Student: The target is the N,N'-diacetylchitobiose-specific EIIA component of the Escherichia coli PTS system: MMDLDNIPDTQTEAEELEEVVMGLIINSGQARSLAYAALKQAKQGDFAAAKAMMDQSRMALNEAHLVQTKLIEGDAGEGKMKVSLVLVHAQDHLMTSMLARELITELIELHEKLKA

The starting antibody Fv, numbered sequentially along its heavy (H:) and light (L:) chains, is: VH: QVQLVQSGAEVKKPGASVKVSCKAFGYIFTDYLIHWVRQAPGQGLEWVGWINPLFGFKRYAQKFQGRVTMTRDTSISTAYMELSRLRSDDTAVYYCARGDDDAAAGLASWGQGTMVTVSS VL: DIQMTQSPSSVSASVGDRVTIACQASQYISFYLNWYQQRPGKAPQLLIYAASIRASGVPSRFSGSGSGTDFTLTINSLQPEDFATYYCQQEKSLRPTFGGGTKLEIK

Predicted structure:
Amino acid sequence: MMDLDNIPDTQTEAEELEEVVMGLIINSGQARSLAYAALKQAKQGDFAAAKAMMDQSRMALNEAHLVQTKLIEGDAGEGKMKVSLVLVHAQDHLMTSMLARELITELIELHEKLKA
Amino acid sequence: QVQLVQSGAEVKKPGASVKVSCKAFGYIFTDYLIHWVRQAPGQGLEWVGWINPLFGFKRYAQKFQGRVTMTRDTSISTAYMELSRLRSDDTAVYYCARGDDDAAAGLASWGQGTMVTVSS
Amino acid sequence: DIQMTQSPSSVSASVGDRVTIACQASQYISFYLNWYQQRPGKAPQLLIYAASIRASGVPSRFSGSGSGTDFTLTINSLQPEDFATYYCQQEKSLRPTFGGGTKLEIK
């Protein structure tokens, strides 16, 4: 995860926002894909592999969430950060990936019970 | 099914520019990054950059900064890579690529490649 | 940028052999490592992502392992179609980079 305080000096403020937004989008997408891969393993009966992939998915999502939390904390509810379509889009990726993970967790549990 | 179709081979002189196109089929073009990767004859893969087609955000490999420009036209689902001030060591096959739904990590879908030859 | 170092640069092996290919990152990349197979004259194909997860349709004789900075691709019981060049790639950073490649040749 990139720490906003340690962004390289060669970046402008606009490039810094773009990097954060794209990091959120990419990390959220990776989390979602790992969760679907985990579900595929659970459907094949390999619940140990499914659990390992869900842990990787959580790590990817946590990286995105920590960056988002720093952005919210830096704004402190004062409206200093401009709300833009790029930021809204990045938030949509994060929230939908969180939901997908929660639903996939339930689906994996269901498949495990069906095998029991 | 995801398909990336690239423009045809190009022969250029040193100092000229080349613009390679990559037309996307079978998916929502603005939902995925397009990466550009090149391979000189007999050499390995070298990442050139990516573009986000929705917002036009891009990242280039450091060695190409100032010489490469990535753009897109969302109305025809096409990404472009333009490389300027060409040198003989820019001779390579240039690929576009994107991630797949099943494995959004990694570059699962690749164009057929565009040979760019730079010679006097 | 993160440098990726593959070893060996080439290897000769026979059908049925077990081969391992190493990839080392210049800095910590967690599990964000991919492997690609490239046959001559063809575009690369994704083989492994997230260090150890096989892409769709990839035979089980291919396995990936490692985390952090040191990663390994293993091919068990080589088949004739496995003679190709293999590349690792990190995607931890927004500037993904490839290793130099490992050419696997038939002995």
């Amino acid at each position: 995860m990139m720490d906003l305080d340690n962004i390289p000096d060669t970046q402008t403020e606009a490039e810094e926002l773009e990097e954060v937004v794209m990091g959120l989008i990419i990390n959220s997408g990776q989390a979602r894909s790992l969760a679907y891969a985990a579900l595929k393993q659970a459907k094949q009966g390999d619940f140990a592999a499914a659990k390992a992939m869900m842990d990787q998915s959580r790590m990817a999502l946590n990286e995105a969430h920590l960056v988002q939390t720093k952005l919210i904390e830096g704004d402190a509810g004062e409206g200093k950060m401009k709300v833009s379509l790029v930021l809204v889009h990045a938030q949509d990726h994060l929230m939908t990936s969180m939901l997908a993970r929660e639903l996939i967790t339930e689906l994996i549990e269901l498949h495990e019970k069906l095998k029991a | 099914q995801v398909q990336l179709v690239q423009s045809g081979a190009e022969v250029k002189k040193p100092g000229a520019s080349v613009k390679v196109s990559c037309k996307a089929f079978g998916y929502i073009f603005t939902d995925y990054l397009i990466h550009w990767v090149r391979q000189a004859p007999g050499q390995g893969l070298e990442w050139v950059g990516w573009i986000n087609p929705l917002f036009g955000f891009k990242r280039y490999a450091q060695k190409f900064q100032g010489r490469v420009t990535m753009t897109r036209d969302t109305s025809i689902s096409t990404a472009y890579m333009e490389l300027s001030r060409l040198r003989s060591d820019d001779t390579a096959v240039y690929y576009c690529a994107r991630g797949d739904d099943d494995a959004a990590a990694g570059l699962a879908s690749w164009g057929q490649g565009t040979m760019v030859t730079v010679s006097s | 940028d993160i440098q990726m170092t593959q070893s060996p640069s080439s290897v000769s092996a026979s059908v049925g052999d077990r081969v391992t290919i190493a990839c080392q990152a210049s800095q910590y990349i967690s599990f964000y490592l991919n492997w690609y197979q490239q046959r001559p004259g063809k575009a690369p194909q994704l083989l492994i992502y997230a260090a150890s997860i096989r892409a769709s349709g990839v035979p089980s004789r291919f396995s990936g392992s490692g985390s952090g900075t040191d990663f390994t691709l293993t091919i068990n019981s080589l088949q004739p179609e496995d003679f190709a060049t293999y590349y690792c790639q990190q995607e931890k950073s927004l500037r993904p980079t490839f290793g130099g490649g490992t050419k696997l040749e038939i002995k």

Tutor: All structures and binding effects here are computed predictions, not measurements.

Student: The first round is L:A50T, at an alanine that grazes target L34 and Q56. Would it be worth keeping for binding?

Tutor: Yes, predicted binding improves, and this becomes the current lead. The threonine rests against target A37, and the pose shifts, bringing L:Y28 into a hydrogen bond with target Q56. The gain may owe as much to that repositioning as to the threonine's own contact.

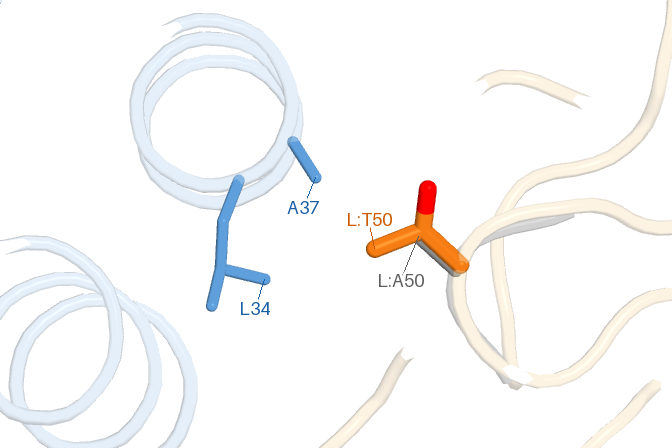
L:A50T near target L34 and A37, with the old binder laid onto the new pose, the old side chain gray, the new one orange and target residues blue. In every panel, a dashed line is a polar contact in that particular model; the text follows the consensus of the predictions, so the two can differ.

Student: H:A105 only brushes target S33. Would H:A105L be a stronger or a weaker candidate?

Tutor: Neither; it seems equivalent in the predictions, so the current lead stays. Leucine packs against target Q30 and S33 and makes a backbone hydrogen bond to S33. However, L:Y32 loses its bond to the backbone of target Q30, so gains and losses may cancel.

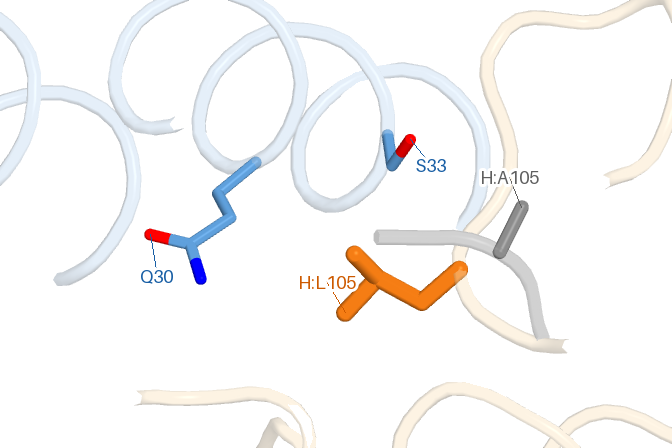
H:A105L beside target Q30 and S33.

Student: H:A103 sits against target G29, and L:T50 against target A37. Does H:A103G/L:T50A impair binding?

Tutor: No, modelled binding is left intact, though the pair is not adopted. Both smaller residues make only glancing contact, while the pose shifts and H:L33 settles onto target M22 and I26. That new packing may make up for what is lost.

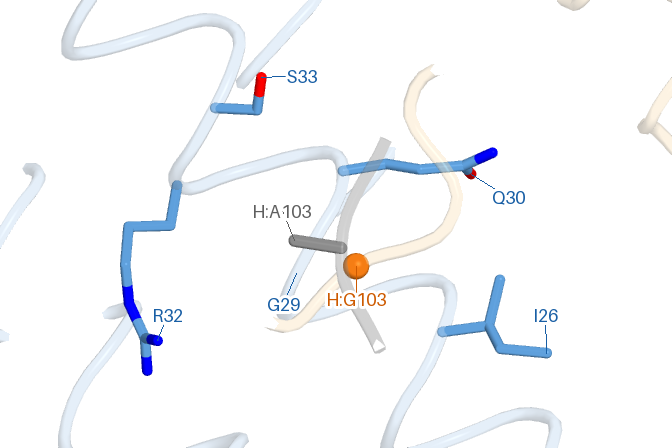
H:A103G with target I26, G29, Q30, R32 and S33.

Student: Back at the alanine that brushes target S33, would H:A105H be worth keeping?

Tutor: No, predicted binding declines. Histidine still hardly reaches S33, while H:N52 loses its packing on target M22 and H:R59 trades target E19 for E18. Since leucine is tolerated, size alone is an unlikely cause; the rigid, polar ring may fit less well.

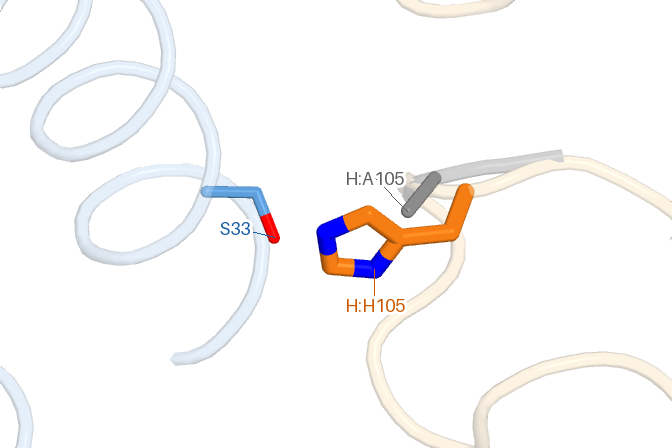
H:A105H next to target S33.

Student: H:D101 has faint contact with target H93. Would H:D101R be stronger or weaker?

Tutor: Neither, by prediction, and the aspartate stays. Arginine finds no lasting partner on the target, which may be why reversing the charge matters so little.

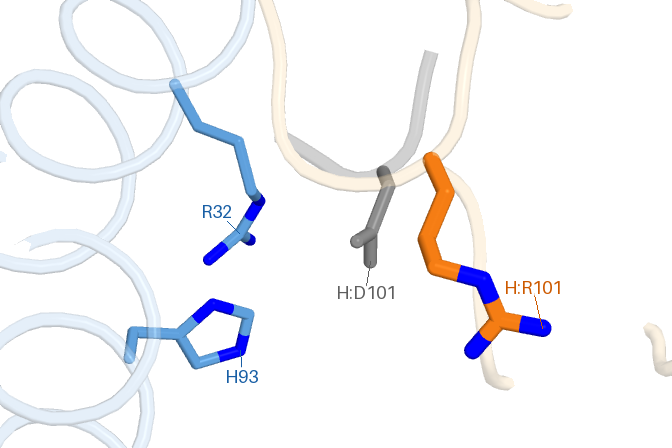
H:D101R with target R32 and H93.

Student: L:Y32 packs against target Q30 and L34 and hydrogen-bonds to the Q30 backbone. Does L:Y32K impair binding?

Tutor: Yes, computed binding is impaired. Lysine hydrogen-bonds to target N27 but gives up the tyrosine's contacts, and in the shifted pose H:W50 comes away from target M22. The new polar contact apparently cannot repay the lost aromatic packing.

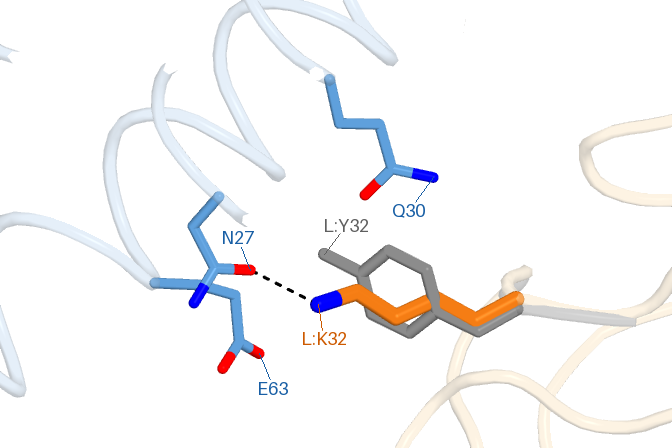
L:Y32K near target N27, Q30 and E63, with the old binder laid onto the new pose.

Student: H:F57 lies against target E18, M22 and V86, and H:A103 against target G29. Would H:F57I/H:A103G be worth adopting?

Tutor: No, binding is expected to decline. Isoleucine reaches the same residues as phenylalanine, glycine only skims the target, and H:N52 leaves target M22. A branched side chain may cover this patch less well than a flat ring, but neither substitution is tried alone, so the cause is uncertain.

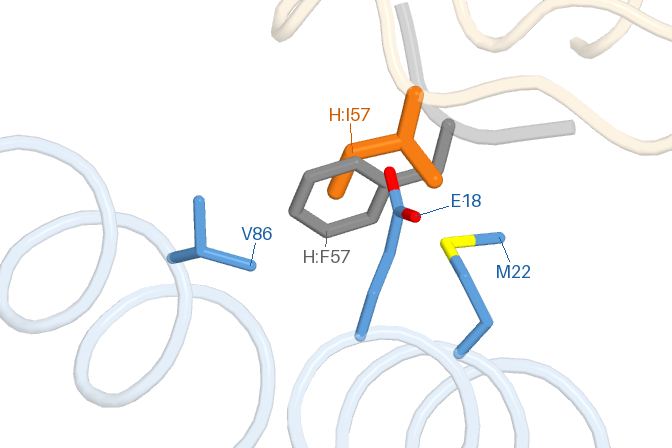
H:F57I among target E18, M22 and V86.

Student: L:Y28 hydrogen-bonds to target Q56. Would L:Y28L make a stronger or a weaker candidate?

Tutor: Neither; the predictions put it level with the current lead, which stands. Leucine cannot make that side-chain bond and has no steady contact of its own, suggesting that the tyrosine contributes little.

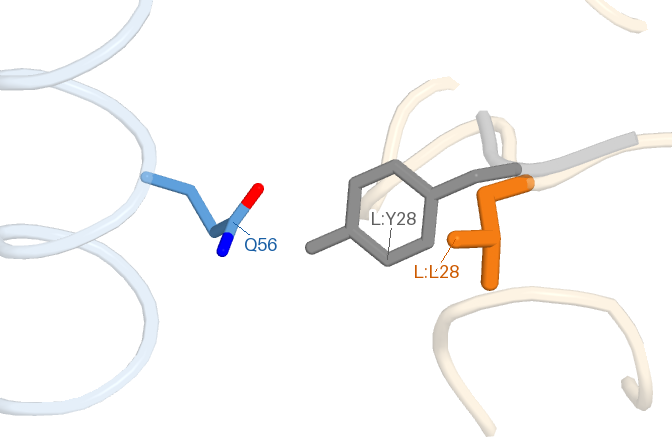
L:Y28L with target Q56.

Student: L:S52 hydrogen-bonds to target Q41. Does L:S52W impair binding?

Tutor: No, predicted binding holds, but without a gain the serine stays. Tryptophan lies against target A49 and M53 instead of bonding to Q41. Exchanging a polar contact for nonpolar packing seems to be an even trade from this position.

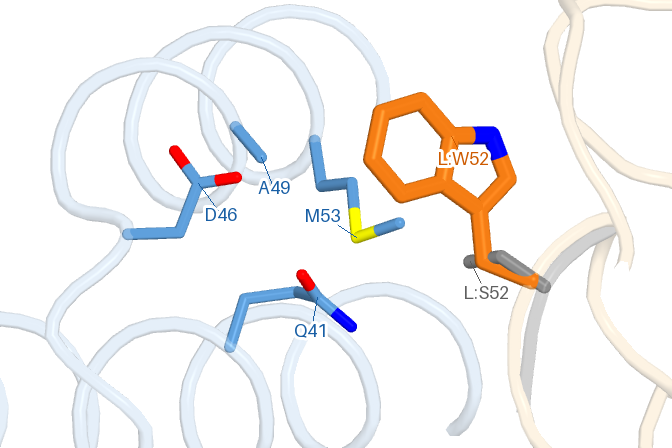
L:S52W with target Q41, D46, A49 and M53.

Student: L:Y32 contacts target Q30 and L34, while L:I53 rests on target A37 and K40. Would L:Y32K/L:I53W be worth keeping?

Tutor: Yes, predicted binding improves, and both join L:A50T in the current lead. The pose shifts, and tryptophan spreads over target A49, A52, M53 and Q56, also hydrogen-bonding to Q56. Lysine bonds to target N27 and now forms a salt bridge with target E63.

Because L:Y32K alone does worse on the same background, the tryptophan is what turns the result around. Its broad ring probably suits the shallow surface offered by alanines and a methionine. Whether lysine beats tyrosine alongside it is untested.

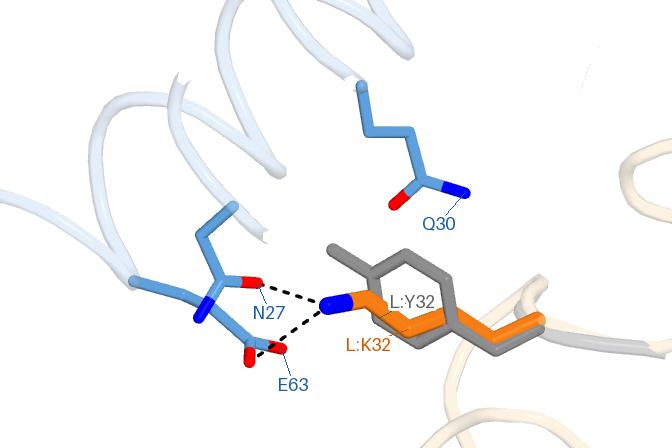
L:Y32K in the paired variant, near target N27, Q30 and E63, with the old binder laid onto the new pose.

Student: L:T50 now hydrogen-bonds to target Q56 through both backbone and side chain. Would L:T50A be stronger or weaker?

Tutor: Slightly stronger, the predictions suggest, so alanine returns in the current lead. The backbone bond to Q56 survives, and the hydroxyl appears dispensable. Threonine helps in the first round, so the preference here probably depends on the pose and on neighbours such as L:W53.

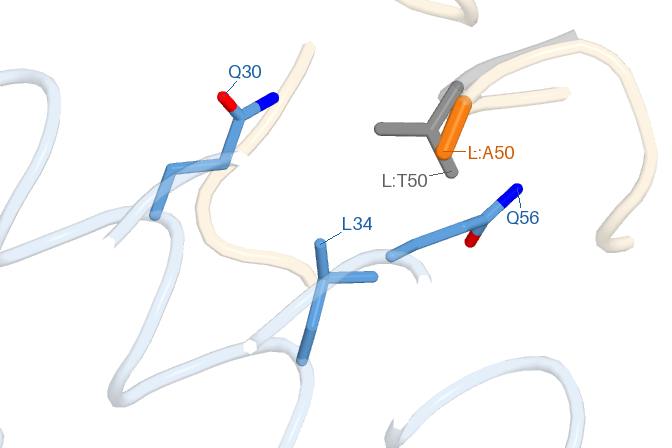
L:T50A with target Q30, L34 and Q56.

Student: H:N52 leans on target M22. Does H:N52F impair binding?

Tutor: No, modelled binding is about the same, and asparagine is retained. Phenylalanine keeps M22 and adds target I25, but H:R59 loses its links to target E15 and E18, possibly offsetting the extra packing.

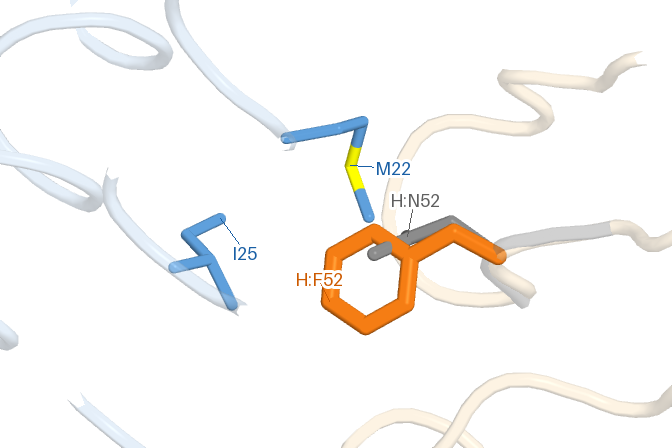
H:N52F beside target M22 and I25.

Student: L:W53 covers target A49, A52, M53 and Q56 and hydrogen-bonds to Q56. Would L:W53T be worth adopting?

Tutor: No, predicted binding falls sharply. Threonine only grazes target L34, M53 and Q56, and the hydrogen bond is gone. It is presumably too short to span this patch, which supports a central role for the large ring.

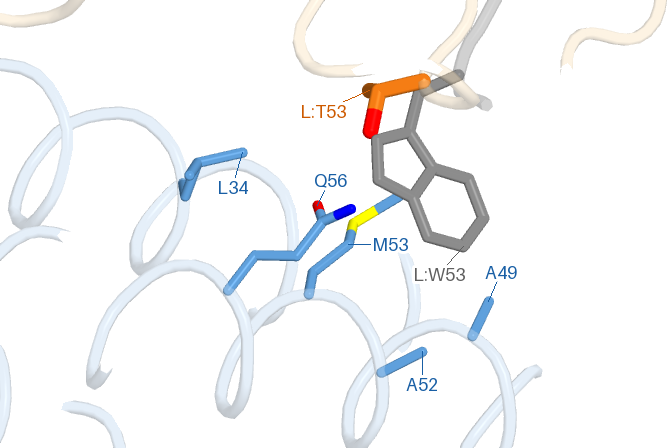
L:W53T with target L34, A49, A52, M53 and Q56.

Student: H:L33 sits on target M22 and I26. Would H:L33F be a stronger or a weaker candidate?

Tutor: Neither; computed binding seems equivalent, so leucine stays. Phenylalanine touches the same residues, while H:F57 loses contact with target V21. Leucine probably supplies enough nonpolar surface already.

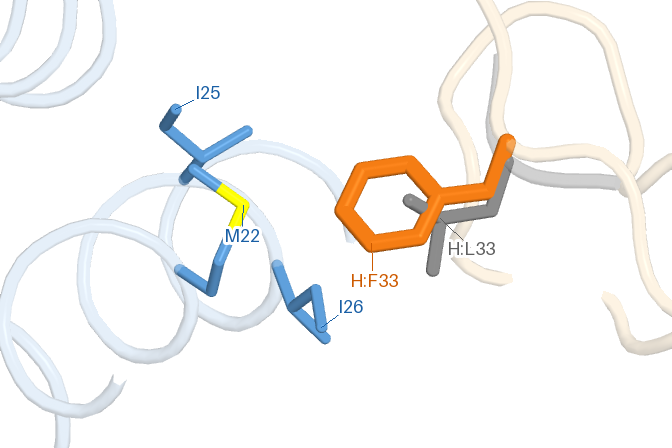
H:L33F near target M22, I25 and I26.

Student: H:W50 packs against target M22, and L:F31 against target L34, Q56 and M59. Does H:W50R/L:F31S impair binding?

Tutor: Yes, severely, according to the predictions. Arginine still reaches M22, but serine keeps only a faint contact with Q56. Removing the phenyl ring probably uncovers a nonpolar patch, and placing a charge beside methionine may add a cost. Their shares of the loss cannot be separated.

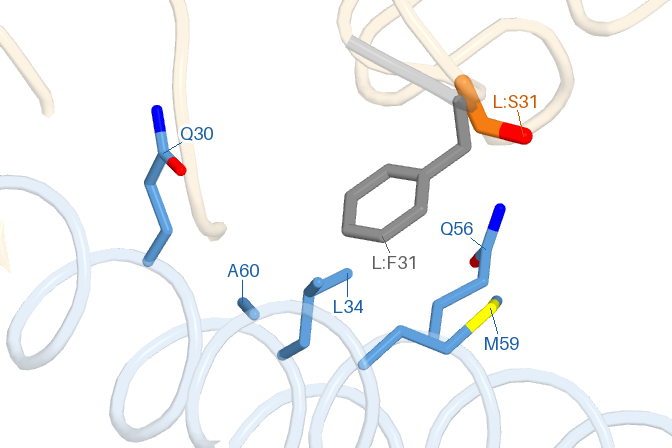
L:F31S with target Q30, L34, Q56, M59 and A60.

Student: H:N52 touches target M22, while L:K32 hydrogen-bonds to target N27 and Q30 and pairs with the charge of target E63. Would H:N52W/L:K32H be worth keeping?

Tutor: No, expected binding declines. Tryptophan reaches target M22, I25 and H89, but H:L33 loses M22. Histidine hydrogen-bonds to Q30 and E63, without the salt bridge or the N27 bond. Either the loss of lysine's charge or crowding around M22 could be responsible.

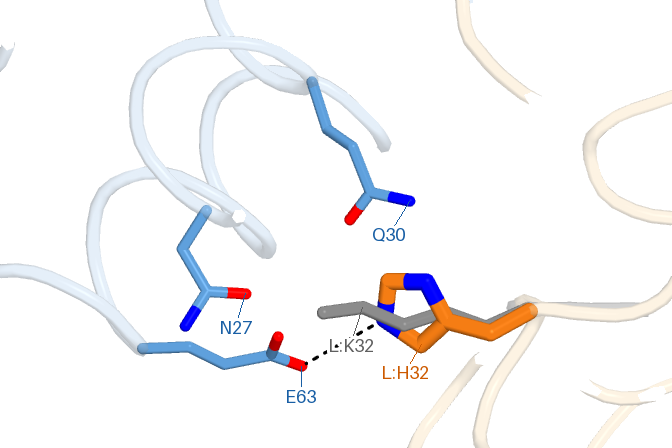
L:K32H with target N27, Q30 and E63.

Student: Which design comes out best overall?

Tutor: The lead from round eleven, which is predicted to bind far better than the start. With L:A50 restored, it differs only by L:Y32K/L:I53W: VH: QVQLVQSGAEVKKPGASVKVSCKAFGYIFTDYLIHWVRQAPGQGLEWVGWINPLFGFKRYAQKFQGRVTMTRDTSISTAYMELSRLRSDDTAVYYCARGDDDAAAGLASWGQGTMVTVSS VL: DIQMTQSPSSVSASVGDRVTIACQASQYISFKLNWYQQRPGKAPQLLIYAASWRASGVPSRFSGSGSGTDFTLTINSLQPEDFATYYCQQEKSLRPTFGGGTKLEIK

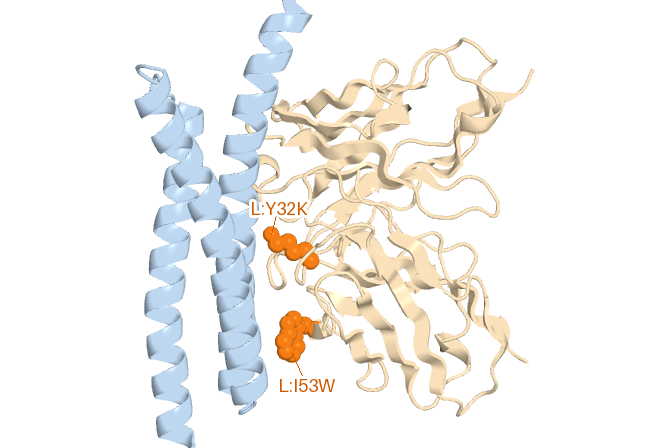
The whole final complex, with the target pale blue, the binder pale orange and the side chains of L:Y32K/L:I53W as orange spheres.

Student: What does this target want from a binder?

Tutor: Most clearly, the predictions favor a large aromatic side chain at L:53, where tryptophan covers target A49, A52 and M53 and bonds to Q56. The same residue at L:52 brings no gain. Alongside L:W53, they slightly favor a small alanine at L:50 and accommodate a long, positive lysine at L:32, facing target N27, Q30 and E63.

The favored design also keeps L:F31 against target L34 and M59. Its heavy chain surrounds target M22 with the largely nonpolar H:L33, H:W50 and H:F57, sets H:L54 and H:F55 against target H89, and pairs H:R59 with target E18 and H:D102 with target K40. Most of these roles are inferred from modelled contacts rather than single substitutions.

The predictions argue against shrinking L:W53 to threonine, introducing L:K32 without that tryptophan, or placing histidine at H:105. They also disfavor the pairs H:F57I/H:A103G, H:N52W/L:K32H and especially H:W50R/L:F31S. Extra nonpolar bulk at H:33, H:52 or H:105 gives no predicted benefit, so a new contact is best weighed against whatever is lost elsewhere.